# Fitting a nanobody to an AraC-like protein

The target is a bacterial AraC-like DNA-binding protein, possibly one domain of it. The site is mostly helical, with charged residues surrounding a small uncharged patch.

Target sequence: MPDQEFPKLYLYRRIVQAKLFIDAHSAERIDATDIADEACYSKYHFIRTFRDIYGKTPHQYLTAVRVDKAKALLETGMPVTEVCLSVGFDSLGSFTGLFKRRTGVTPSTFQRERLARRQRMDKAPLSFVPGCFAALYSGRENSNTREAT

Starting nanobody: QVQLVESGGGLVQPGGSLRLSCAASGFTLDDYLSAWFRQAPGKEREGVSWLSAKKGLETYVDSVKDRFTISRHNANNTVYLQMNMLKPEDTAIYYCAAIKLSLGFYFIRADYYWGQGTQVTVSS

Predicted starting complex, target first:
């Protein structure tokens, strides 16, 4: 029986749902089993297919989402210990290590550098720009973690 | 129109209390990270307190912990900062902010909405 075509369409939809599950639950204690269960598919085939579609395993994707959220929160000035908890880590040590491996700097150094950049921007010639204008545009300086690729 | 409007600032003696209000229109505050920032004369703007979307987890910098309380009242779409035991070093312009963290295809986008600020002066 040629069930391969229908399972492929169903799997594709489930892979998208798994990504959406990660996006919505990234701060929670979830692992590859939880993500695969949401897709209702064998863990082995799910992980391979997810990687083929998104270029990352589900765990690598979850980690990337958590680090990106952490960058945004650090740029608000939120204390590093609270950022760690807010993005789903139980241990400051594991958060710090992972953040440094992925960004090249510790969370505290990242925060210090981004806040210093904001101070330089606040001293720019745009000081005559109305505050609402400056705040609207300055969002990119404090919290913009977008990759332009 | 999306707006944040602060109120409640003023002059107070050391040890006194003030409550700042930040009323939002054009969007639902419950969906945003709410925060209070302050800027003292000659200093950089710094975050003071954060309130997470939905769950309402409160975060404070150490210098205001146990003296300041952030809260949100969804019925009037307003976030508050209760400031107790005020010190002269708390003197600053206080800004409220609403921060939306949105997931893009490969990144997290943060969009800020700012109020215009309210002056708090603590002096004898």
């Amino acid at each position: 029986m040629p069930d391969q075509e229908f399972p492929k369409l169903y799997l594709y939809r489930r892979i998208v749902q798994a990504k959406l599950f990660i996006d919505a639950h990234s701060a929670e204690r979830i692992d590859a089993t939880d993500i695969a269960d949401e897709a209702c598919y064998s863990k082995y085939h799910f992980i391979r297919t997810f990687r083929d579609i998104y270029g990352k395993t589900p765990h690598q994707y979850l980690t990337a989402v958590r680090v990106d959220k952490a960058k945004a929160l650090l740029e608000t000035g939120m204390p590093v210990t609270e950022v760690c908890l807010s993005v789903g880590f139980d241990s400051l040590g594991s958060f710090t290590g992972l953040f440094k491996r992925r960004t090249g700097v510790t969370p505290s150094t990242f925060q210090r550098e981004r806040l210093a950049r904001r101070q330089r921007m606040d001293k720019a010639p745009l000081s005559f720009v109305p505050g609402c204008f400056a705040a609207l545009y300055s969002g990119r300086e404090n919290s913009n973690t977008r990759e332009a690729t | 129109q999306v707006q944040l409007v602060e109120s409640g600032g003023g002059l107070v003696q050391p040890g006194g209390s003030l409550r700042l209000s930040c009323a939002a229109s054009g969007f639902t505050l419950d969906d945003y990270l709410s925060a209070w920032f302050r800027q003292a004369p000659g200093k950089e703007r710094e975050g003071v307190s954060w309130l997470s979307a939905k769950k309402g987890l409160e975060t404070y910098v150490d210098s205001v912990k146990d003296r300041f309380t952030i809260s949100r009242h969804n019925a009037n779409n307003t976030v508050y900062l209760q400031m107790n035991m005020l010190k002269p070093e708390d003197t600053a312009i206080y800004y409220c902010a609403a921060i939306k963290l949105s997931l893009g295809f490969y990144f997290i986008r943060a969009d800020y909405y700012w109020g215009q600020g309210t002056q708090v002066t603590v002096s004898s």

Every structure here is predicted, and every binding verdict is computed from those structures rather than measured. Numbering is sequential along each chain, not by antibody convention, and residues belong to the nanobody unless marked as the target's. Each round mutates the working design, the best so far.

## CDR2 and the middle of CDR3

Round 1: what does Trp50Ala + Ile108Met + Ala110Tyr do?

Result: predicted binding is weaker, so the starting design stays. No reliable pose emerges. Trp50 covers target residues Thr76 to Pro79 and hydrogen-bonds to the first, which alanine's methyl cannot reproduce, though the other mutations may also matter.

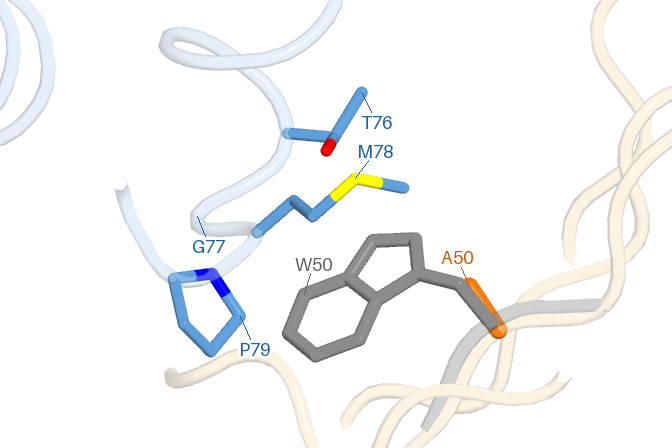
Trp50Ala beside target Thr76 to Pro79, with the old side chain gray, the new orange and target residues blue. In every panel, a dashed line is a polar contact in that particular model; some don't hold up in repeat predictions, and the text doesn't count them.

Round 2: how does Leu103Thr + Phe107Ser + Ile108Gly fare?

Result: the modelled interface improves, and this becomes the working design. The pose shifts, taking position 103 from target Asp23 and Val65 to Lys69. Ser107 settles against target Asp68, Gly108 only skims the helix, and Ala110 gains a backbone hydrogen bond to target Glu75. Smaller side chains plausibly let the backbone approach.

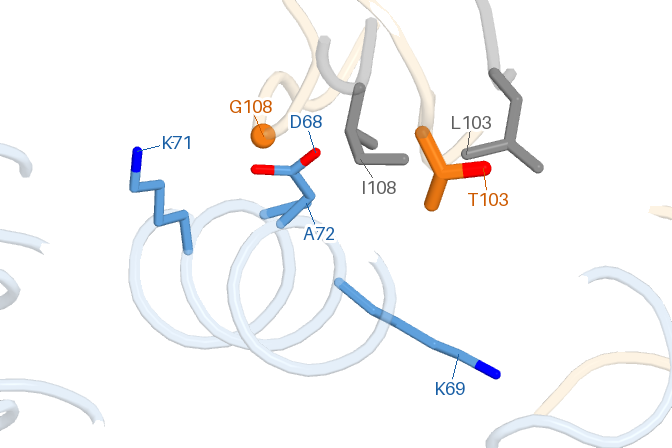
Ile108Gly and Leu103Thr near target Asp68, Lys69, Lys71 and Ala72.

## The flanks of CDR3 and their neighbours

Round 3: what follows from Ile99Leu + Ala110Leu + Tyr112Phe?

Result: the variant is predicted to bind far worse and cannot be placed confidently. Phenylalanine lacks the hydroxyl with which Tyr112 bonds to target Arg118, and Leu110 may crowd target Glu75.

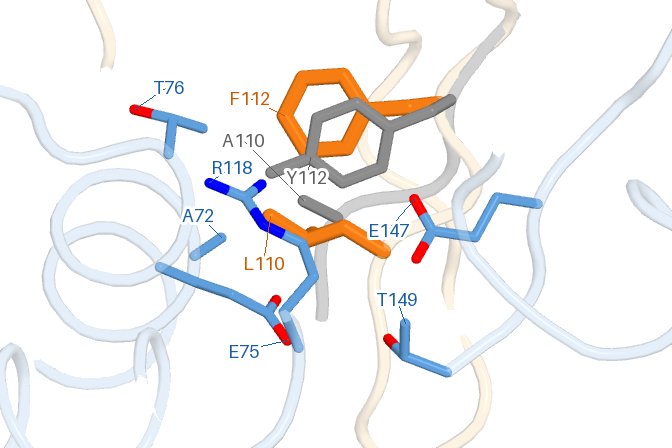
Ala110Leu and Tyr112Phe near target Glu75, Arg118 and Glu147.

Round 4: does Thr103Ala + Gly108Tyr + Tyr113Val help or hurt?

Result: it is predicted to destabilize the complex. Tyr108 rests on target Asp68, but the pose moves and Ala110 loses its bond to target Glu75. Positions 103 and 113 let go of target Lys69 and Arg146, respectively.

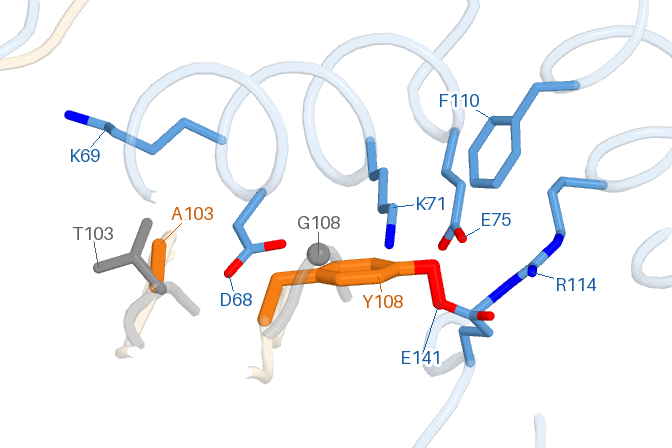
Gly108Tyr and Thr103Ala near target Asp68, Lys69 and Glu75.

Round 5: what about Leu101Tyr + Ser107Leu + Tyr112His?

Result: predicted binding is much weaker, with no dependable pose. Leu101 fits against target Ala72 and Leu73, where tyrosine may be too large, while histidine may not reach target Arg118.

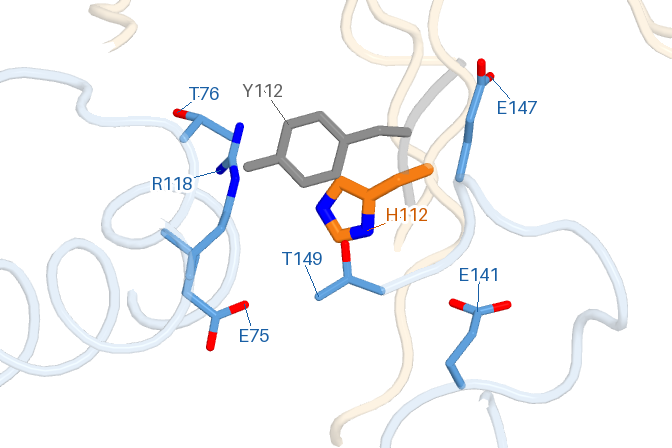
Tyr112His near target Glu75, Arg118 and Glu147.

Round 6: where does Leu33Asn + Arg109Ile + Tyr113Arg lead?

Result: the modelled interface deteriorates sharply, leaving the pose uncertain. Isoleucine cannot make Arg109's hydrogen bond to the target's Thr149 backbone, and Arg113 might repel target Arg146.

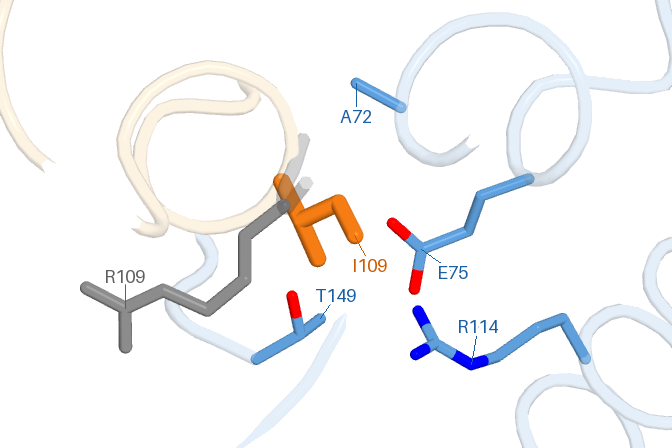
Arg109Ile near target Glu75, Arg114 and Thr149.

Round 7: what happens with Ser107Tyr + Gly108Ser + Asp111Glu?

Result: the nanobody is predicted to bind worse. Ser108 bonds to the target's Asp68 backbone, but the pose shifts and Ala110 loses its bond to target Glu75. Glu111 touches target Arg146 without keeping Asp111's salt bridge. A new hydrogen bond need not repay losses elsewhere.

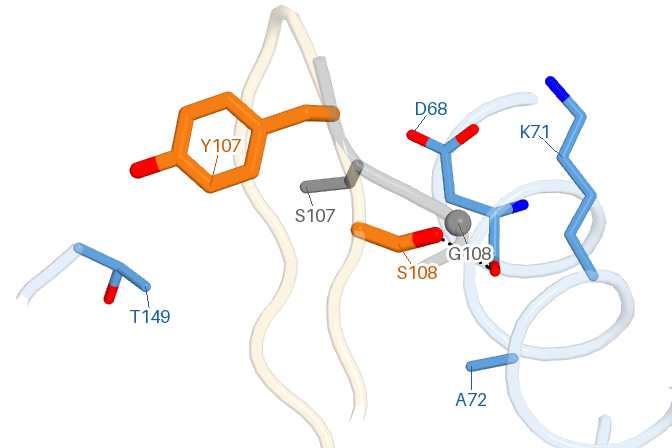
Gly108Ser and Ser107Tyr near target Asp68, Lys71 and Ala72.

Round 8: how does Thr59Asn + Ser107Asn + Tyr112Trp compare?

Result: it is predicted to destabilize the complex greatly. Without a trustworthy pose, we can only suspect that tryptophan fits poorly or that Asn59 disturbs the contact with target Pro79 and Glu82.

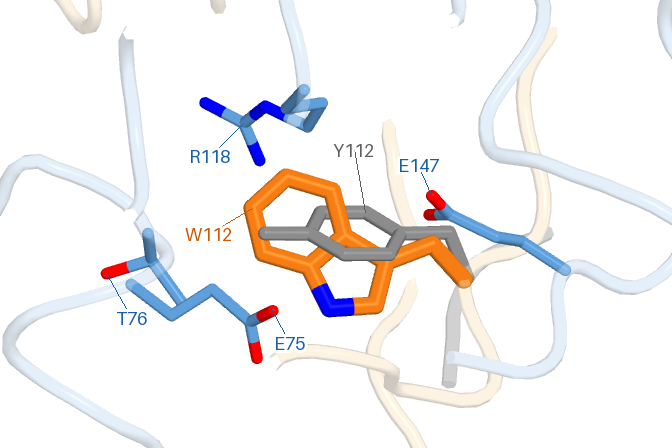
Tyr112Trp near target Glu75, Thr76, Arg118 and Glu147.

Round 9: what would you expect of Ile99Leu + Leu101Phe + Tyr112His?

Result: predicted binding is far weaker, and placement is unresolved. Ile99 and Leu101 lie on the uncharged patch of target Ala72, Leu73 and Thr76. Reshaping them may compound the loss of Tyr112.

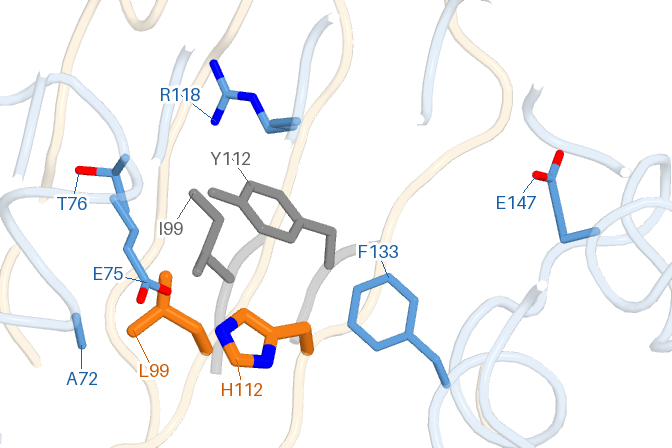
Tyr112His and Ile99Leu near target Ala72, Thr76 and Arg118.

Round 10: and Leu33Ala + Gly108Thr + Tyr112Trp?

Result: this variant is predicted to bind much worse, again without a convincing pose. Leu33 only grazes the target, so added bulk at 108 or 112 seems the likelier cause.

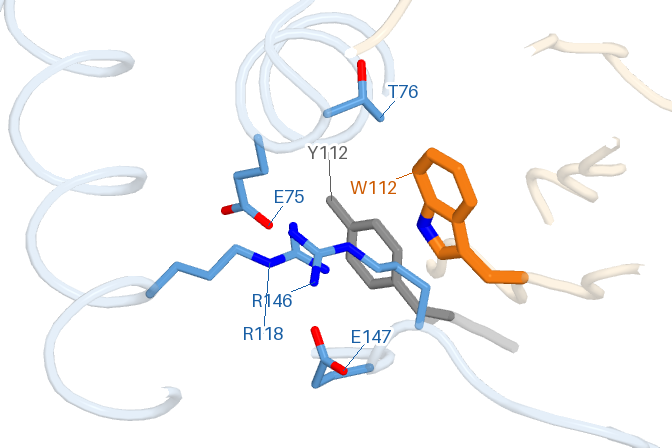
Tyr112Trp near target Thr76, Arg118 and Arg146.

## CDR1 and the surrounding loops

Round 11: what comes of Leu33Met + Ser102Lys + Tyr106Gly?

Result: predicted binding is stronger, and all three mutations join the working design. Met33 rests against target Thr76, and Lys102 brushes target Ala72. Where Tyr106 had no stable contact, Gly106 makes a backbone hydrogen bond to target Lys71.

As the pose shifts, the backbones of Ser107 and Gly108 bond to target Asp68, and Gly108 also to target Arg114. Trp50 loses its earlier bond to target Thr76 but bonds to that residue's backbone. Glycine's flexibility may let the loop follow the helix, although no mutation is tested alone.

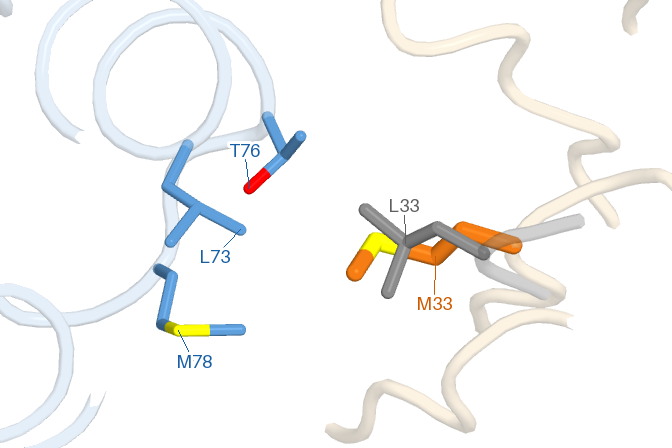
Leu33Met near target Leu73, Thr76 and Met78.

Round 12: what does Tyr32Phe + Lys54Tyr + Asp111Glu bring?

Result: predicted binding is about the same, and the working design stays. In this pose, none of these positions steadily touches the target before or after mutation.

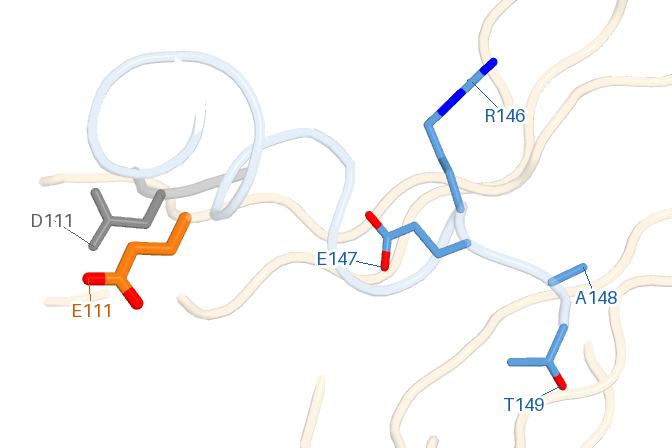
Asp111Glu with target Arg146 to Thr149.

Round 13: how about Ser34Asn + Leu57Asn + Asp111Glu?

Result: the modelled interface holds roughly level, so nothing is adopted. These positions also lack lasting contacts. Elsewhere Met33 reaches target Met78, while Arg109 loses its salt bridge to target Glu75 but escapes the like charges of target Arg114 and Arg117. Those changes may cancel.

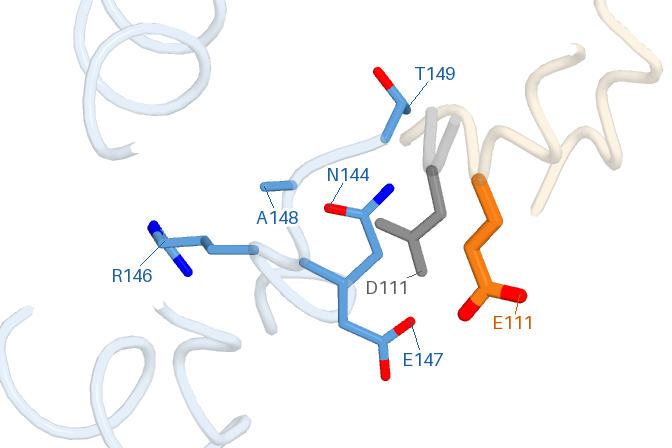
Asp111Glu with target Asn144, Arg146 and Glu147.

## CDR3 against the charged helices

Round 14: what is the effect of Gly108Arg + Asp111Phe + Tyr112Arg?

Result: predicted binding weakens greatly. Arg108 sits near target Arg114 and Arg112 near target Arg118, so likely repulsion replaces hydrogen bonding. The shifted loop also loses backbone bonds to target Asp68 and Lys71.

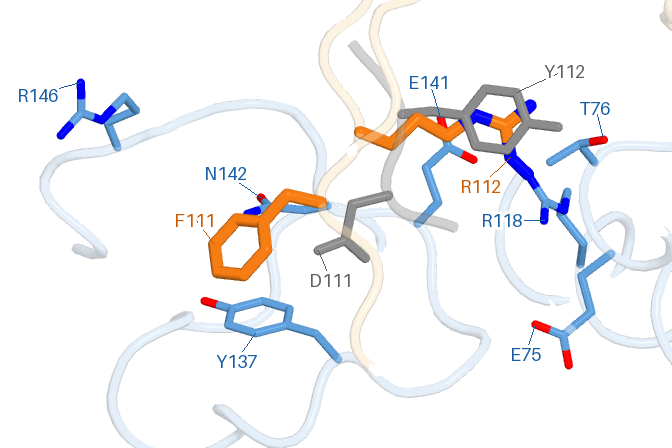
Tyr112Arg and Asp111Phe with target Glu75, Arg118 and Arg146.

Round 15: does Thr103Asn + Gly108Gln + Arg109Phe gain or lose?

Result: the modelled interface deteriorates badly. In a shifted pose, Asn103 bonds to target Lys69 and the target's Asp23 backbone. However, position 108 gives up its backbone bonds, and Phe109 cannot form the salt bridge to target Glu75.

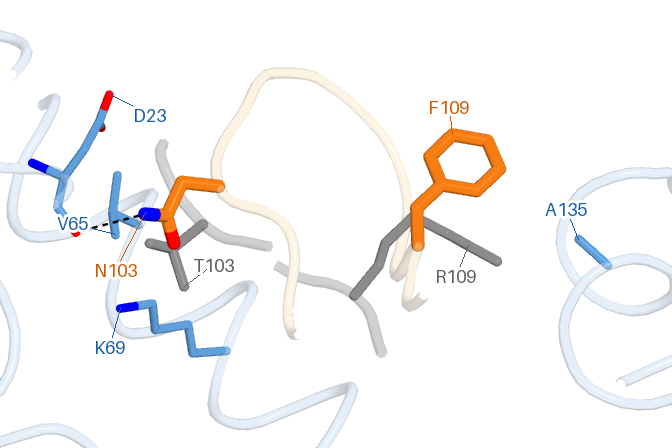
Thr103Asn and Arg109Phe with target Asp23, Val65 and Lys69.

Round 16: what should we expect from Leu101Phe + Lys102Arg + Tyr113Leu?

Result: it is predicted to bind worse. Phe101 extends onto target Thr76 as Met33 moves from there to target Leu73. Arg102 holds no stable contact, and Leu113 meets target Phe133 and Tyr137. These contacts do not clearly explain the decline.

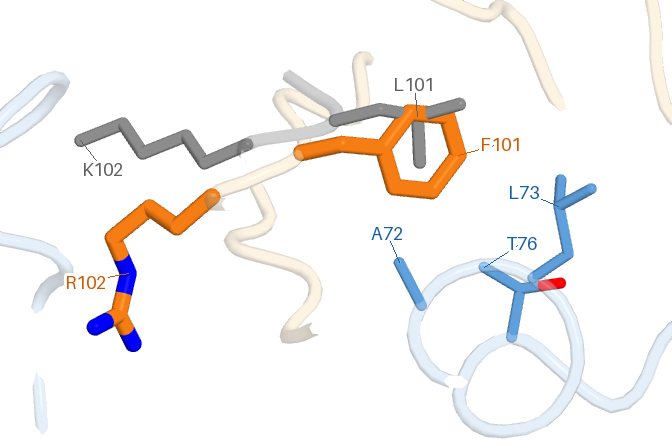
Leu101Phe and Lys102Arg with target Ala72, Leu73 and Thr76.

Round 17: where does Gly106Leu + Gly108Asn + Tyr112Asp take us?

Result: the combination is predicted to destabilize the complex severely. All three positions disengage as the pose shifts, and Gly104 and Ser107 lose their bonds to target Asp68. Despite its opposite charge, Asp112 does not pair with target Arg118.

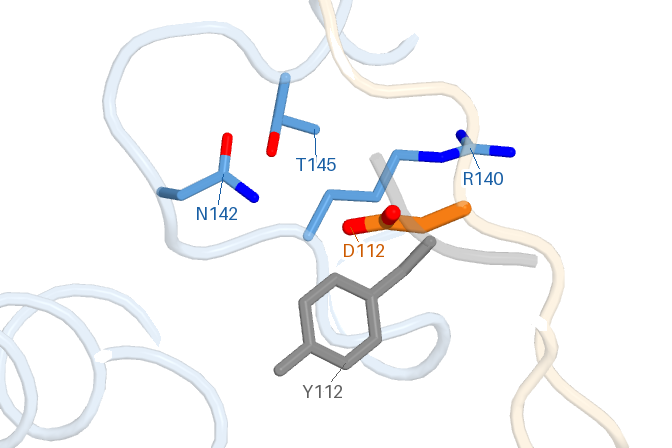
Tyr112Asp with target Arg140, Asn142 and Thr145.

Round 18: how does Lys102Tyr + Arg109Leu + Tyr112Trp perform?

Result: predicted binding is far weaker. Trp112 lies against target Glu75, Thr76, Arg118 and Glu147 but lacks tyrosine's hydrogen bonds. Leu109 forfeits the salt bridge, and in the shifted pose Gly106 and Gly108 lose their bonds to target Lys71 and Asp68.

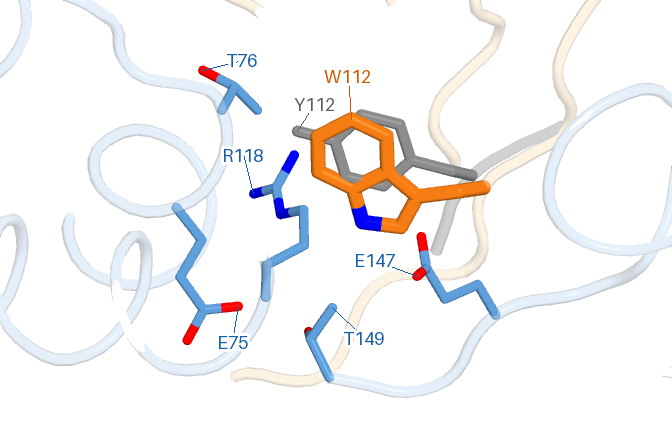
Tyr112Trp near target Glu75, Thr76, Arg118 and Glu147.

## The whole interface

The best design comes from round 11 and also carries the mutations of round 2. It is predicted to bind far better than the start, with moderate confidence in the modelled interface.

Final sequence: QVQLVESGGGLVQPGGSLRLSCAASGFTLDDYMSAWFRQAPGKEREGVSWLSAKKGLETYVDSVKDRFTISRHNANNTVYLQMNMLKPEDTAIYYCAAIKLKTGFGSGRADYYWGQGTQVTVSS

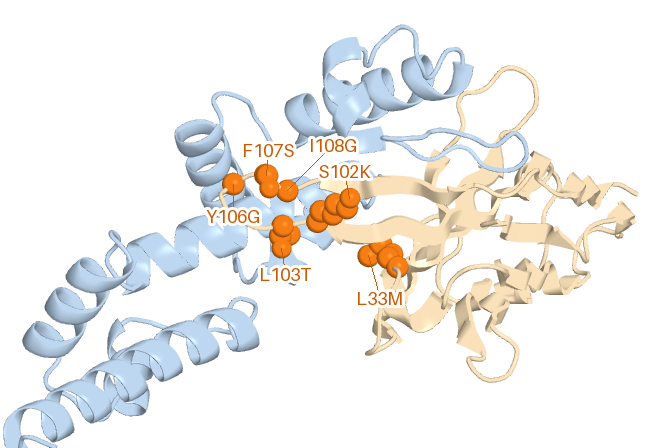
The final complex, with the target pale blue, the nanobody pale orange and side chains that differ from the start as orange spheres.

What does this target want? The predictions favor small residues in the middle of CDR3. Gly104, Gly106, Ser107, Gly108 and Ala110 offer backbone hydrogen bonds to target Asp68, Lys71, Glu75, Arg114 and Arg118. Arg109 pairs with target Glu75, though that bridge can lapse at little predicted cost. Tyr112 combines a ring against target Arg118 with a hydroxyl bonded to the backbone of target Glu75 and Thr76.

Over the uncharged patch and adjoining loop, the models favor hydrophobic Met33, Trp50, Ile99 and Leu101, with Thr59 and Lys65 meeting target Glu82 at the edge.

They disfavor replacing Tyr112 or Gly108, enlarging positions 106 or 110, placing aromatics at 101 or hydrophobics at 109, and adding positive charge beside the target's arginines. Because mutations always come in groups here, each single-position preference remains an inference.